# Replacements in a minibinder against an ANTAR domain-containing protein

A phenylalanine stood out in the target site, an aromatic ring on a helix with both aliphatic and charged side chains around it. The target was an ANTAR domain-containing protein from *Mycolicibacterium elephantis*, and its partner was a 70-residue minibinder. All structures and changes in binding described here came from computation, not measurement.

Target sequence: MTSPHRFGRTIGRQGLDTAEGVLVALRQCTVDEAFQEMIRAAHQHRVPLFTLADALVSAAGAAEVHRLDCADAARRAVIAEWGPLLSAVPRATLE

Starting binder sequence: SRSPLELMRALVKEIGAEVISLRRGELILKEVKSASDIRFIFADLPEIESSPRAKELFDELLAAVAAANQ

Backbone model:
């Protein structure tokens, strides 16, 4: 058998549910509203939905979004759509 | 079994609601009217690519979306 063909991908989409939770917290919206926002972003930026979700989760945990180690298109989409919102969240940890 | 919604329902059943729920499928159909954009949204979903039945349902779904929006 070949090595695992997809890093970080499992049944049930590890990033999608978590990405929706990130948006629910940031927007104080419903899960459906968060998902609709993700659909629109994926459509507008032409980034696959689950790739965008993974990038958003990574960005929410990162100290600096421009240092994300993900596909450039997904990183750019996250910055364009949610960069200011993510930057506004205070961080308690010095880096 | 011919409408985009009926085909989305069949696709969700085939790949599993834990992968994407019917509700999320409905939201995609509501927000995105272009078949090429729907294909792009699902481009990284291996559950479709790994199942010949799911891939066939997905191709039918895209055709139905294209037809519904002409």
């Amino acid at each position: 058998m070949t090595s695992p063909h997809r890093f970080g991908r499992t049944i049930g989409r590890q990033g999608l549910d978590t990405a929706e939770g990130v948006l629910v917290a940031l927007r104080q919206c419903t899960v459906d509203e968060a998902f609709q926002e993700m659909i629109r972003a994926a459509h507008q930026h032409r980034v696959p939905l689950f790739t965008l979700a993974d990038a958003l989760v990574s960005a929410a945990g990162a100290a600096e979004v421009h240092r994300l180690d993900c596909a450039d298109a997904a990183r750019r989409a996250v910055i364009a759509e949610w960069g200011p919102l993510l930057s506004a969240v205070p961080r308690a940890t010095l880096e | 079994s011919r409408s985009p919604l009926e085909l989305m329902r069949a696709l969700v059943k085939e790949i599993g609601a834990e992968v994407i729920s019917l509700r999320r499928g409905e939201l995609i159909l509501k927000e995105v009217k272009s078949a090429s954009d729907i294909r792009f949204i699902f481009a990284d979903l291996p559950e479709i690519e790994s199942s010949p039945r799911a891939k066939e349902l997905f191709d039918e779904l895209l055709a139905a979306v294209a037809a519904a929006n002409q």

At the start, the binder's second helix laid L27 and I28 against target F35, flanked by salt bridges. Its third helix met the target from H43 to L49. Each mutant was built on, and compared with, the working design, meaning the best design up to that point. Replaced positions always belong to the binder.

## R to L at position 24, D to R at position 44

Binder R24 formed salt bridges with target D17 and E20 and leaned on F35, while binder D44 touched target P48 and hydrogen-bonded to T51. The computed call on this pair: worse. The mutant could not be placed reliably on the target. Depriving two acids of their polar partner may have been costly, but either replacement could have been responsible.

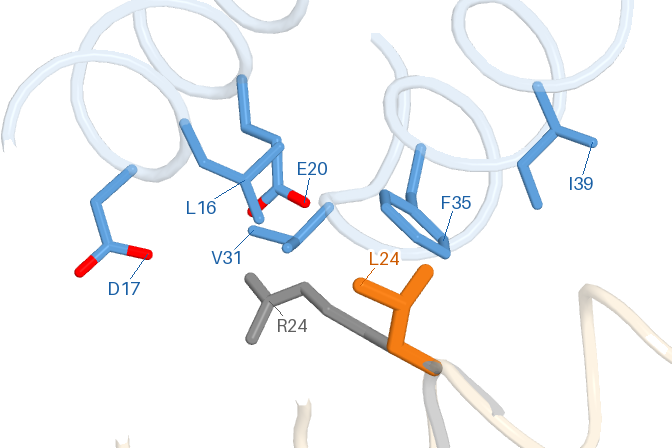
R to L at position 24, overlaid on the earlier pose near target D17, E20 and F35, with the old side chain gray, the new one orange and target residues blue. Throughout, dashed lines are the polar contacts of just the one model drawn; the discussion ignores those that don't recur across predictions.

## V to A at position 19, L to P at position 45

Binder V19 grazed target R13 and F50, and binder L45 rested against that same F50. In the prediction, the change seemed to do nothing. The proline made no lasting contact, and binder E47 lost its salt bridge to target R13, suggesting that these interactions were dispensable.

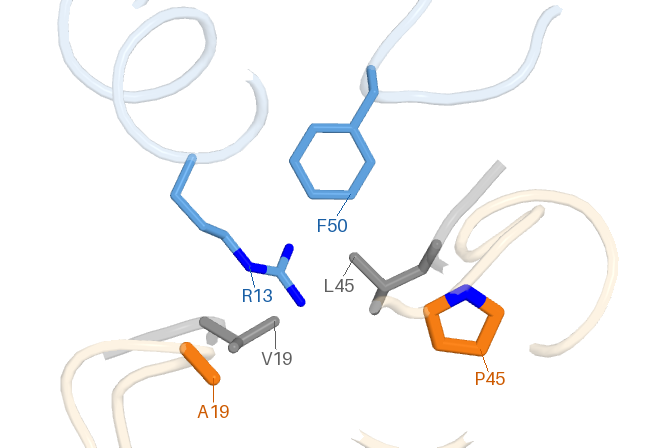
V to A at position 19 and L to P at position 45, with target R13 and F50.

## V to W at position 19, D to W at position 44

Binder V19 lay at the fringe of target R13 and F50, and binder D44 met target P48 and T51. Swapping in two tryptophans was predicted to leave a weaker binder. No dependable pose emerged, so crowding by one or both large rings remained a guess.

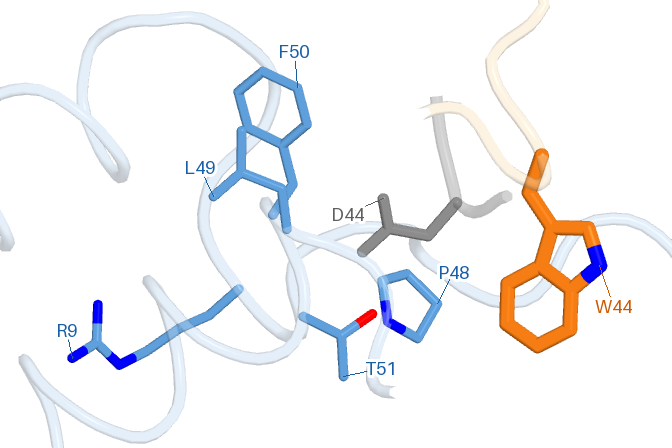
D to W at position 44, with target P48, F50 and T51.

## E to Q at position 18

Binder E18 sat in a loop without a regular target partner. If tested, this mutant would be expected to come out level with the working design. Glutamine found no partner either, although binder E31 gained contact with target Q36. The charge at position 18 apparently mattered little.

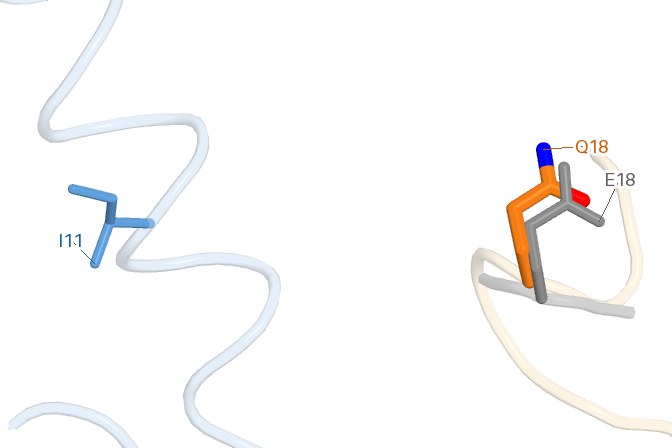
E to Q at position 18, with target I11.

## V to I at position 12, E to G at position 18, A to K at position 64

These residues, in the first helix, a loop and the fifth helix respectively, had no consistent hold on the target. Here the replacements kept predicted binding steady. The glycine brushed target R13. Elsewhere, salt bridges to target R40 and R46 disappeared, along with binder L27's contact with target Q36, so those links were probably not essential.

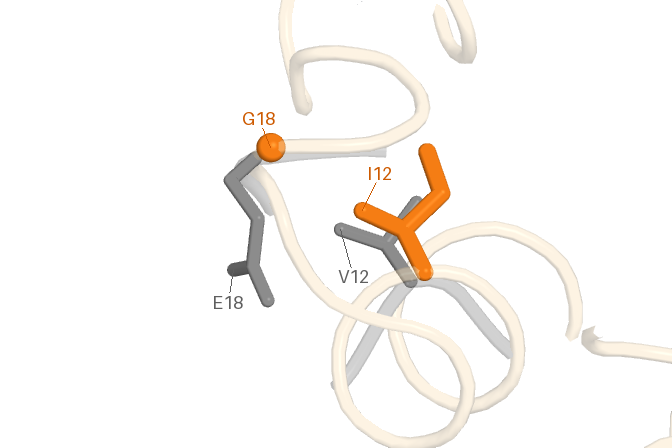
E to G at position 18 and V to I at position 12, with the old binder overlaid on the new pose and no target residue close enough to draw.

## D to T at position 37

Binder D37, in the third helix, lay against target H43, hydrogen-bonded to it and paired with target R46. Threonine was evaluated for its effect on binding, and the computed call was neutral. It preserved both interactions with the histidine and gave up the salt bridge, which again looked optional. The starting sequence remained the working design.

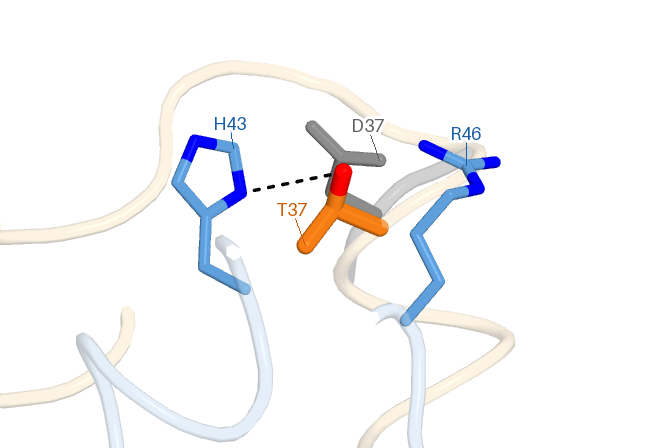
D to T at position 37, with target H43 and R46.

## A to P at position 17, S to A at position 36, F to N at position 40

Binder A17, in a loop, and S36, in the third helix, made no regular contact, whereas F40 covered target R46, V47 and P48. The predicted verdict: far better. This mutant became the working design.

The asparagine touched target R46 and hydrogen-bonded to its backbone, and binder I41 gained contact with target H43. A smaller residue at position 40 may have let the helix settle more closely. Although neither engaged the target, proline could have stiffened the loop and alanine steadied the helix, so no single replacement could take the credit.

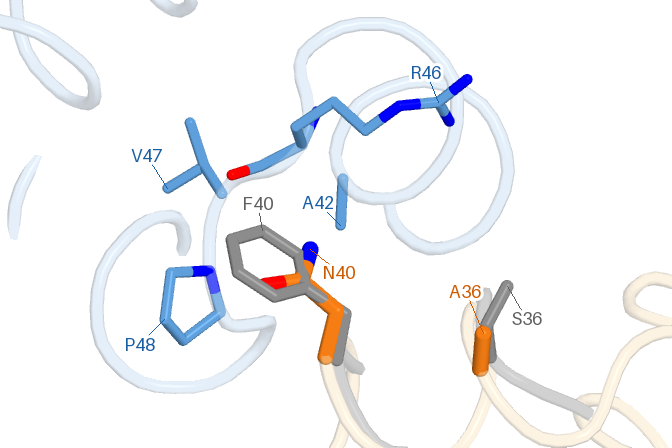
F to N at position 40 and S to A at position 36, with target R46, V47 and P48.

## R to K at position 23, R to N at position 24, N to E at position 40

Binder R23 paired with target D32; binder R24 reached target L16, D17, E20 and F35; and binder N40 bonded to the backbone of target R46. The change seemed to hurt badly in the model, which gave no trustworthy pose. Asparagine may have been too short at position 24, and glutamate cannot donate a hydrogen bond as the old amide could, but the effects were not separable.

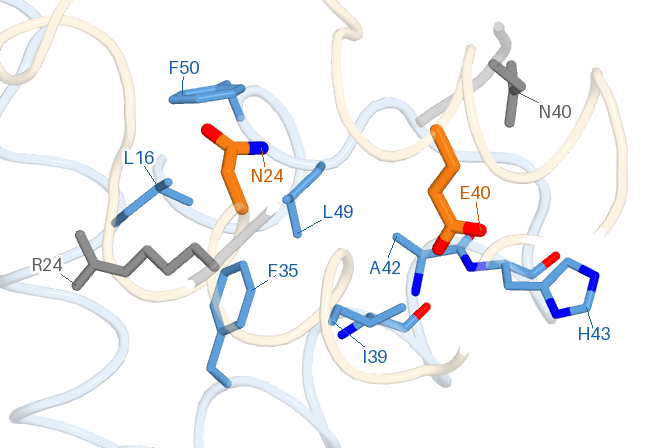
R to N at position 24 and N to E at position 40, overlaid on the earlier pose with target L16, F35 and H43.

## R to Q at position 24

Binder R24 lay across target L16 and F35 and formed salt bridges with D17 and E20. Swapping in glutamine was predicted to give a stronger binder, and the replacement was carried forward.

Glutamine kept both packing partners and hydrogen-bonded to both acids, while binder I41 lost contact with target H43. As the only replacement, it earned the credit. Its compact amide probably fitted this partly hydrophobic spot better than arginine while still satisfying the carboxylates. An acidic patch need not be met with a positive charge.

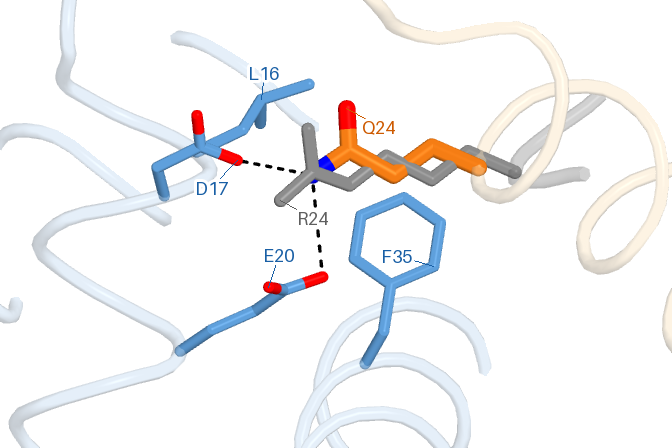
R to Q at position 24, with target L16, D17, E20 and F35.

## N to V at position 40

In the new working design, binder N40 only skimmed target residues R46 to L49. In a test, the valine mutant would be expected to finish level with it. Valine settled against target R46, whose salt bridge with binder D37 returned, and binder I20 and I28 reached target F50 and L49 respectively. Position 40 apparently did not require a polar group.

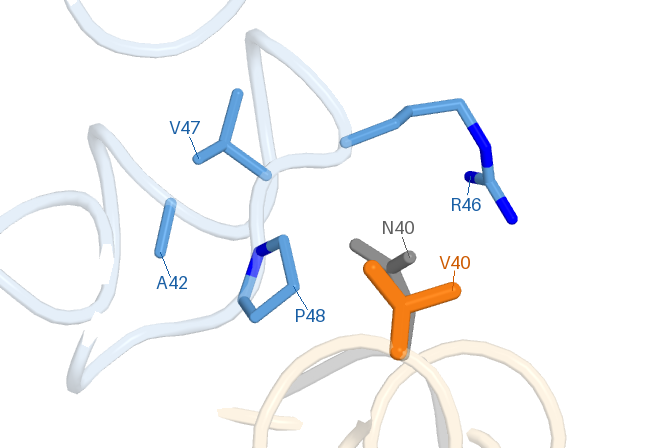
N to V at position 40, with target R46, V47 and P48.

## E to L at position 31

Binder E31, in the second helix, touched target Q36 and I39, with a hydrogen bond to the former and a salt bridge to target R40. Here leucine held modelled binding steady and was not adopted. It retained only the packing, suggesting that the polar links brought little net benefit, perhaps because water competed for them.

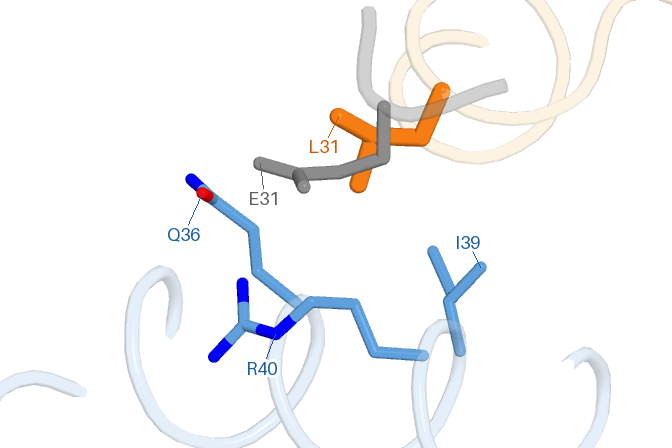
E to L at position 31, with target Q36, I39 and R40.

## Q to R at position 24, E to L at position 31

Binder Q24 engaged target L16, D17, E20 and F35, and binder E31 met target Q36, I39 and R40. The pair was evaluated, and the predicted effect on binding was unfavorable.

Arginine reached only target E20 and F35, leucine kept its packing, and binder L27 lost target D32 and Q36. New polar links to target R46 did not compensate. Since leucine alone had been neutral, the return to arginine was the likely cause.

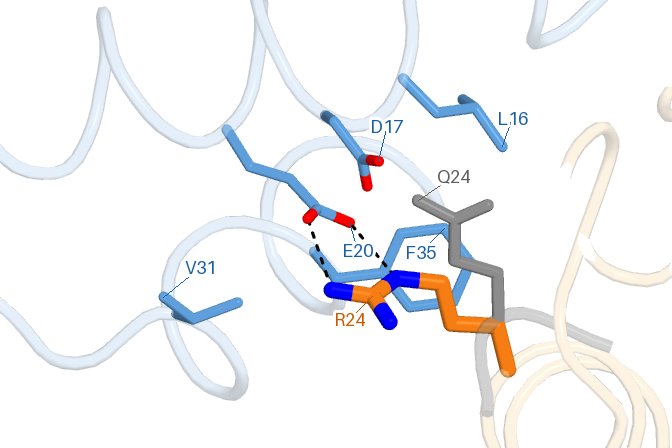
Q to R at position 24, with target L16, D17, E20 and F35.

## S to E at position 50

Binder S50, in the fourth helix, had no stable contact with the target. The computed call on glutamate: no difference. It formed none either, so the added charge probably lay outside the functional interface.

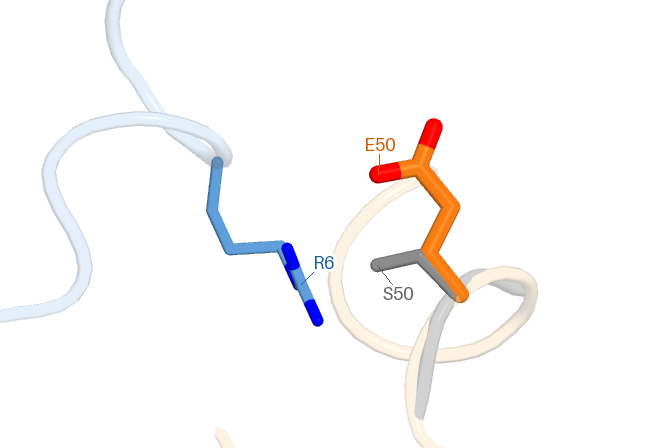
S to E at position 50, with target R6 and the old binder overlaid on the new pose.

## Q to F at position 24, A to Y at position 43

Binder Q24 bonded to target D17 and E20 beside L16 and F35, while binder A43 rested on target P48 from a loop. The two aromatic replacements seemed to hurt predicted binding severely, and no credible pose was found. Phenylalanine could offer the acids no comparable hydrogen bonds, and either ring may have been too bulky.

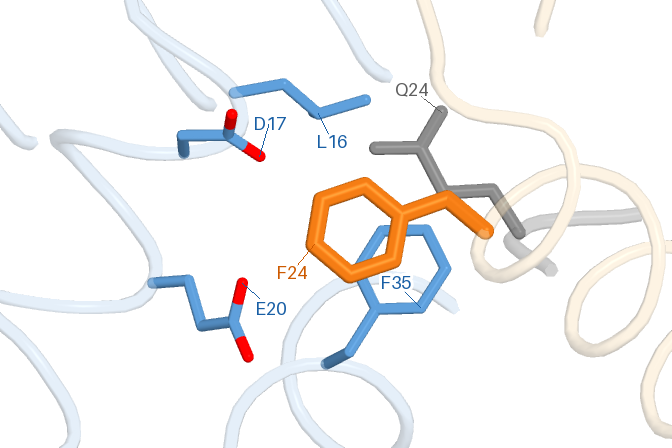
Q to F at position 24, with target L16, D17, E20 and F35.

## I to G at position 20, V to I at position 32, I to V at position 41

Binder I20 touched target L16, and binder V32 grazed target I39. Binder I41 fitted against target A42 and L49, sharing a backbone hydrogen bond with the latter. Swapping in all three was expected to weaken the binder.

Glycine lost its contact, and valine kept target L49 but not A42. Added packing, by the new isoleucine on target I39 and binder I28 on target L49, did not make up for this. Lost hydrophobic surface at position 20 or 41, or a floppier loop, plausibly explained the decline.

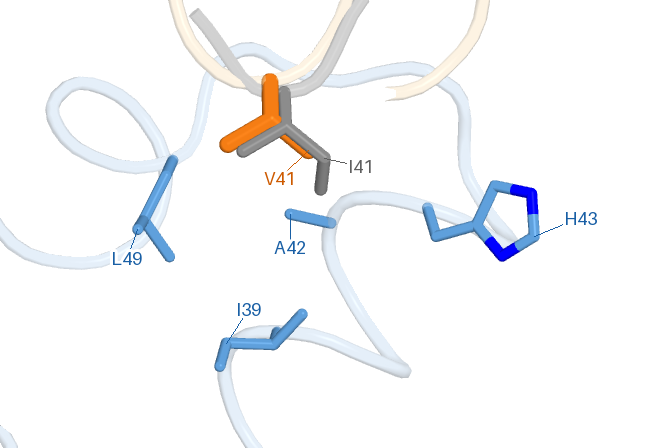
I to V at position 41, with target I39, A42, H43 and L49.

## E to Y at position 18, Q to M at position 24, D to I at position 44

Binder E18 and D44 made only glancing contact with target R13 and P48 respectively, whereas binder Q24 bonded to target D17 and E20. If tested, this mutant would be expected to fall far behind the working design. Its pose was too uncertain to interpret. Methionine resembles glutamine in size but lacks the amide, a plausible explanation that the accompanying replacements left unproven.

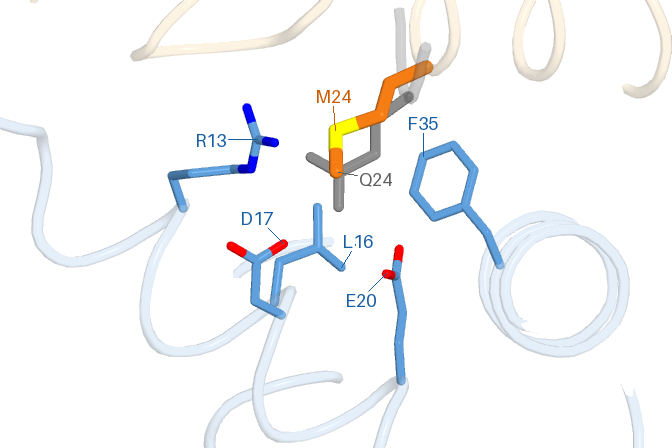
Q to M at position 24, with target L16, D17, E20 and F35.

## V to S at position 32, N to I at position 40

Binder V32, in a loop, lightly touched target I39, and binder N40 skimmed target R46 to L49. Here the pair raised predicted binding, and both replacements entered the working design.

Serine hydrogen-bonded to target H43, taking over from binder D37, and isoleucine lay against target R46 and V47. Farther away, the backbone of binder residues 17 to 19 gained hydrogen bonds to target R13. Either replacement, or both, may have seated the whole binder more snugly.

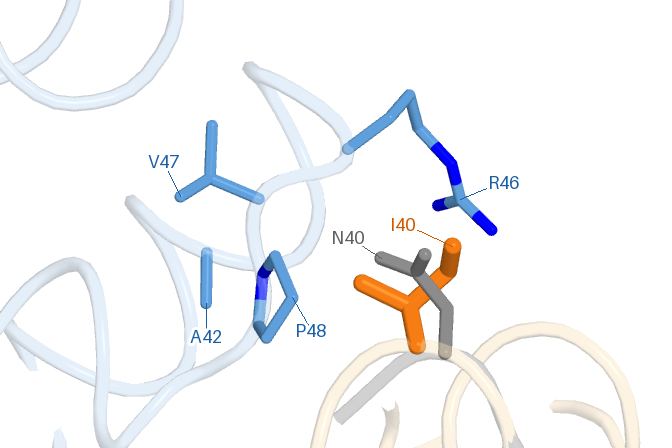
N to I at position 40, with target R46, V47 and P48.

## L to P at position 27

Binder L27, in the middle of the second helix, pressed against target D32, F35 and Q36. Proline was evaluated, and the computed call was strongly unfavorable. Only the contact with target F35 survived at this position, the binder shifted, and the loop's hydrogen bonds to target R13 vanished. Lacking a backbone NH, proline probably distorted the helix as well as offering less surface.

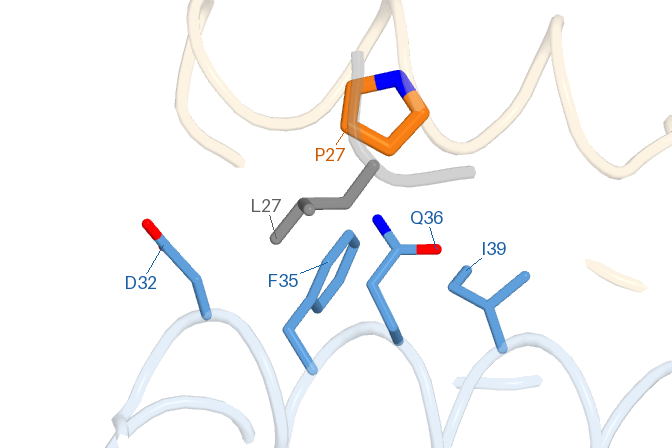
L to P at position 27, with target D32, F35, Q36 and I39.

## P to A at position 17, I to R at position 20, L to M at position 45

Binder P17 bonded through its backbone to target R13, binder I20 touched target L16 and F50, and binder L45 shared that phenylalanine. The predicted verdict: far worse.

Methionine kept its contact, but arginine turned to target E20, V31 and D32, forming salt bridges with both acids. The binder's residues 17 to 19 lost their hydrogen bonds to target R13 and their contact with F50. Despite some new contacts along the second helix, losing a hydrophobic anchor, the proline's stiffness, or both probably dislodged the loop.

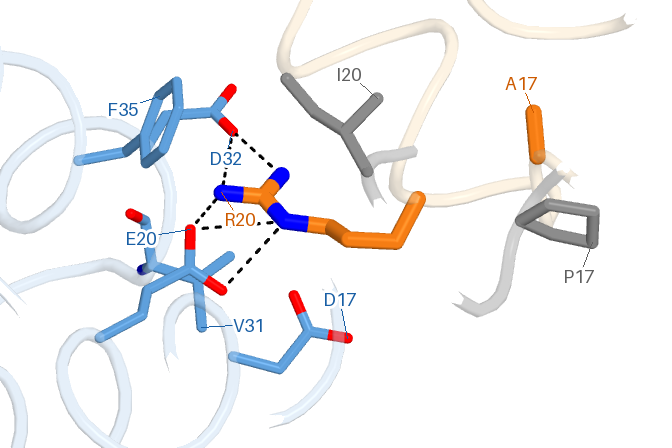
I to R at position 20 and P to A at position 17, with target E20, V31 and D32 and the old binder overlaid on the new pose.

## The final design

The best design overall was this sequence: SRSPLELMRALVKEIGPEVISLRQGELILKESKSAADIRIIFADLPEIESSPRAKELFDELLAAVAAANQ

It carried A to P at position 17, R to Q at position 24, V to S at position 32, S to A at position 36 and F to I at position 40. Its interface was modelled with confidence, and it was predicted to bind far better than the start.

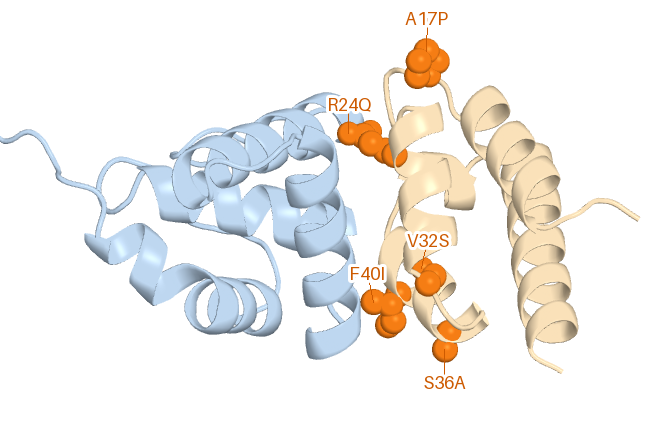
The whole final complex, with the target pale blue, the binder pale orange and side chains that differ from the start as orange spheres.

## What this target wanted from a binder

The predictions favored an intact second helix with aliphatic L27 and I28 against target F35. Beside them, position 24 did best with glutamine, which combined packing with hydrogen bonds to target D17 and E20. Arginine came second, and every mutant with leucine, methionine, phenylalanine or asparagine there fared poorly, though always alongside other replacements.

On one flank, the favored design placed hydrophobic I20 on target L16 and F50, with the preceding loop's backbone bonded to target R13. On the other, it offered serine at position 32 to target H43, isoleucine at position 40 to target R46 and V47, and isoleucine at position 41 to target L49. These preferences rested largely on combined replacements.

The predictions were indifferent to the salt bridges from binder positions 31 and 37. They argued against proline within the second helix and, less directly, against glycine or arginine at position 20 and bulky residues at positions 43 and 44.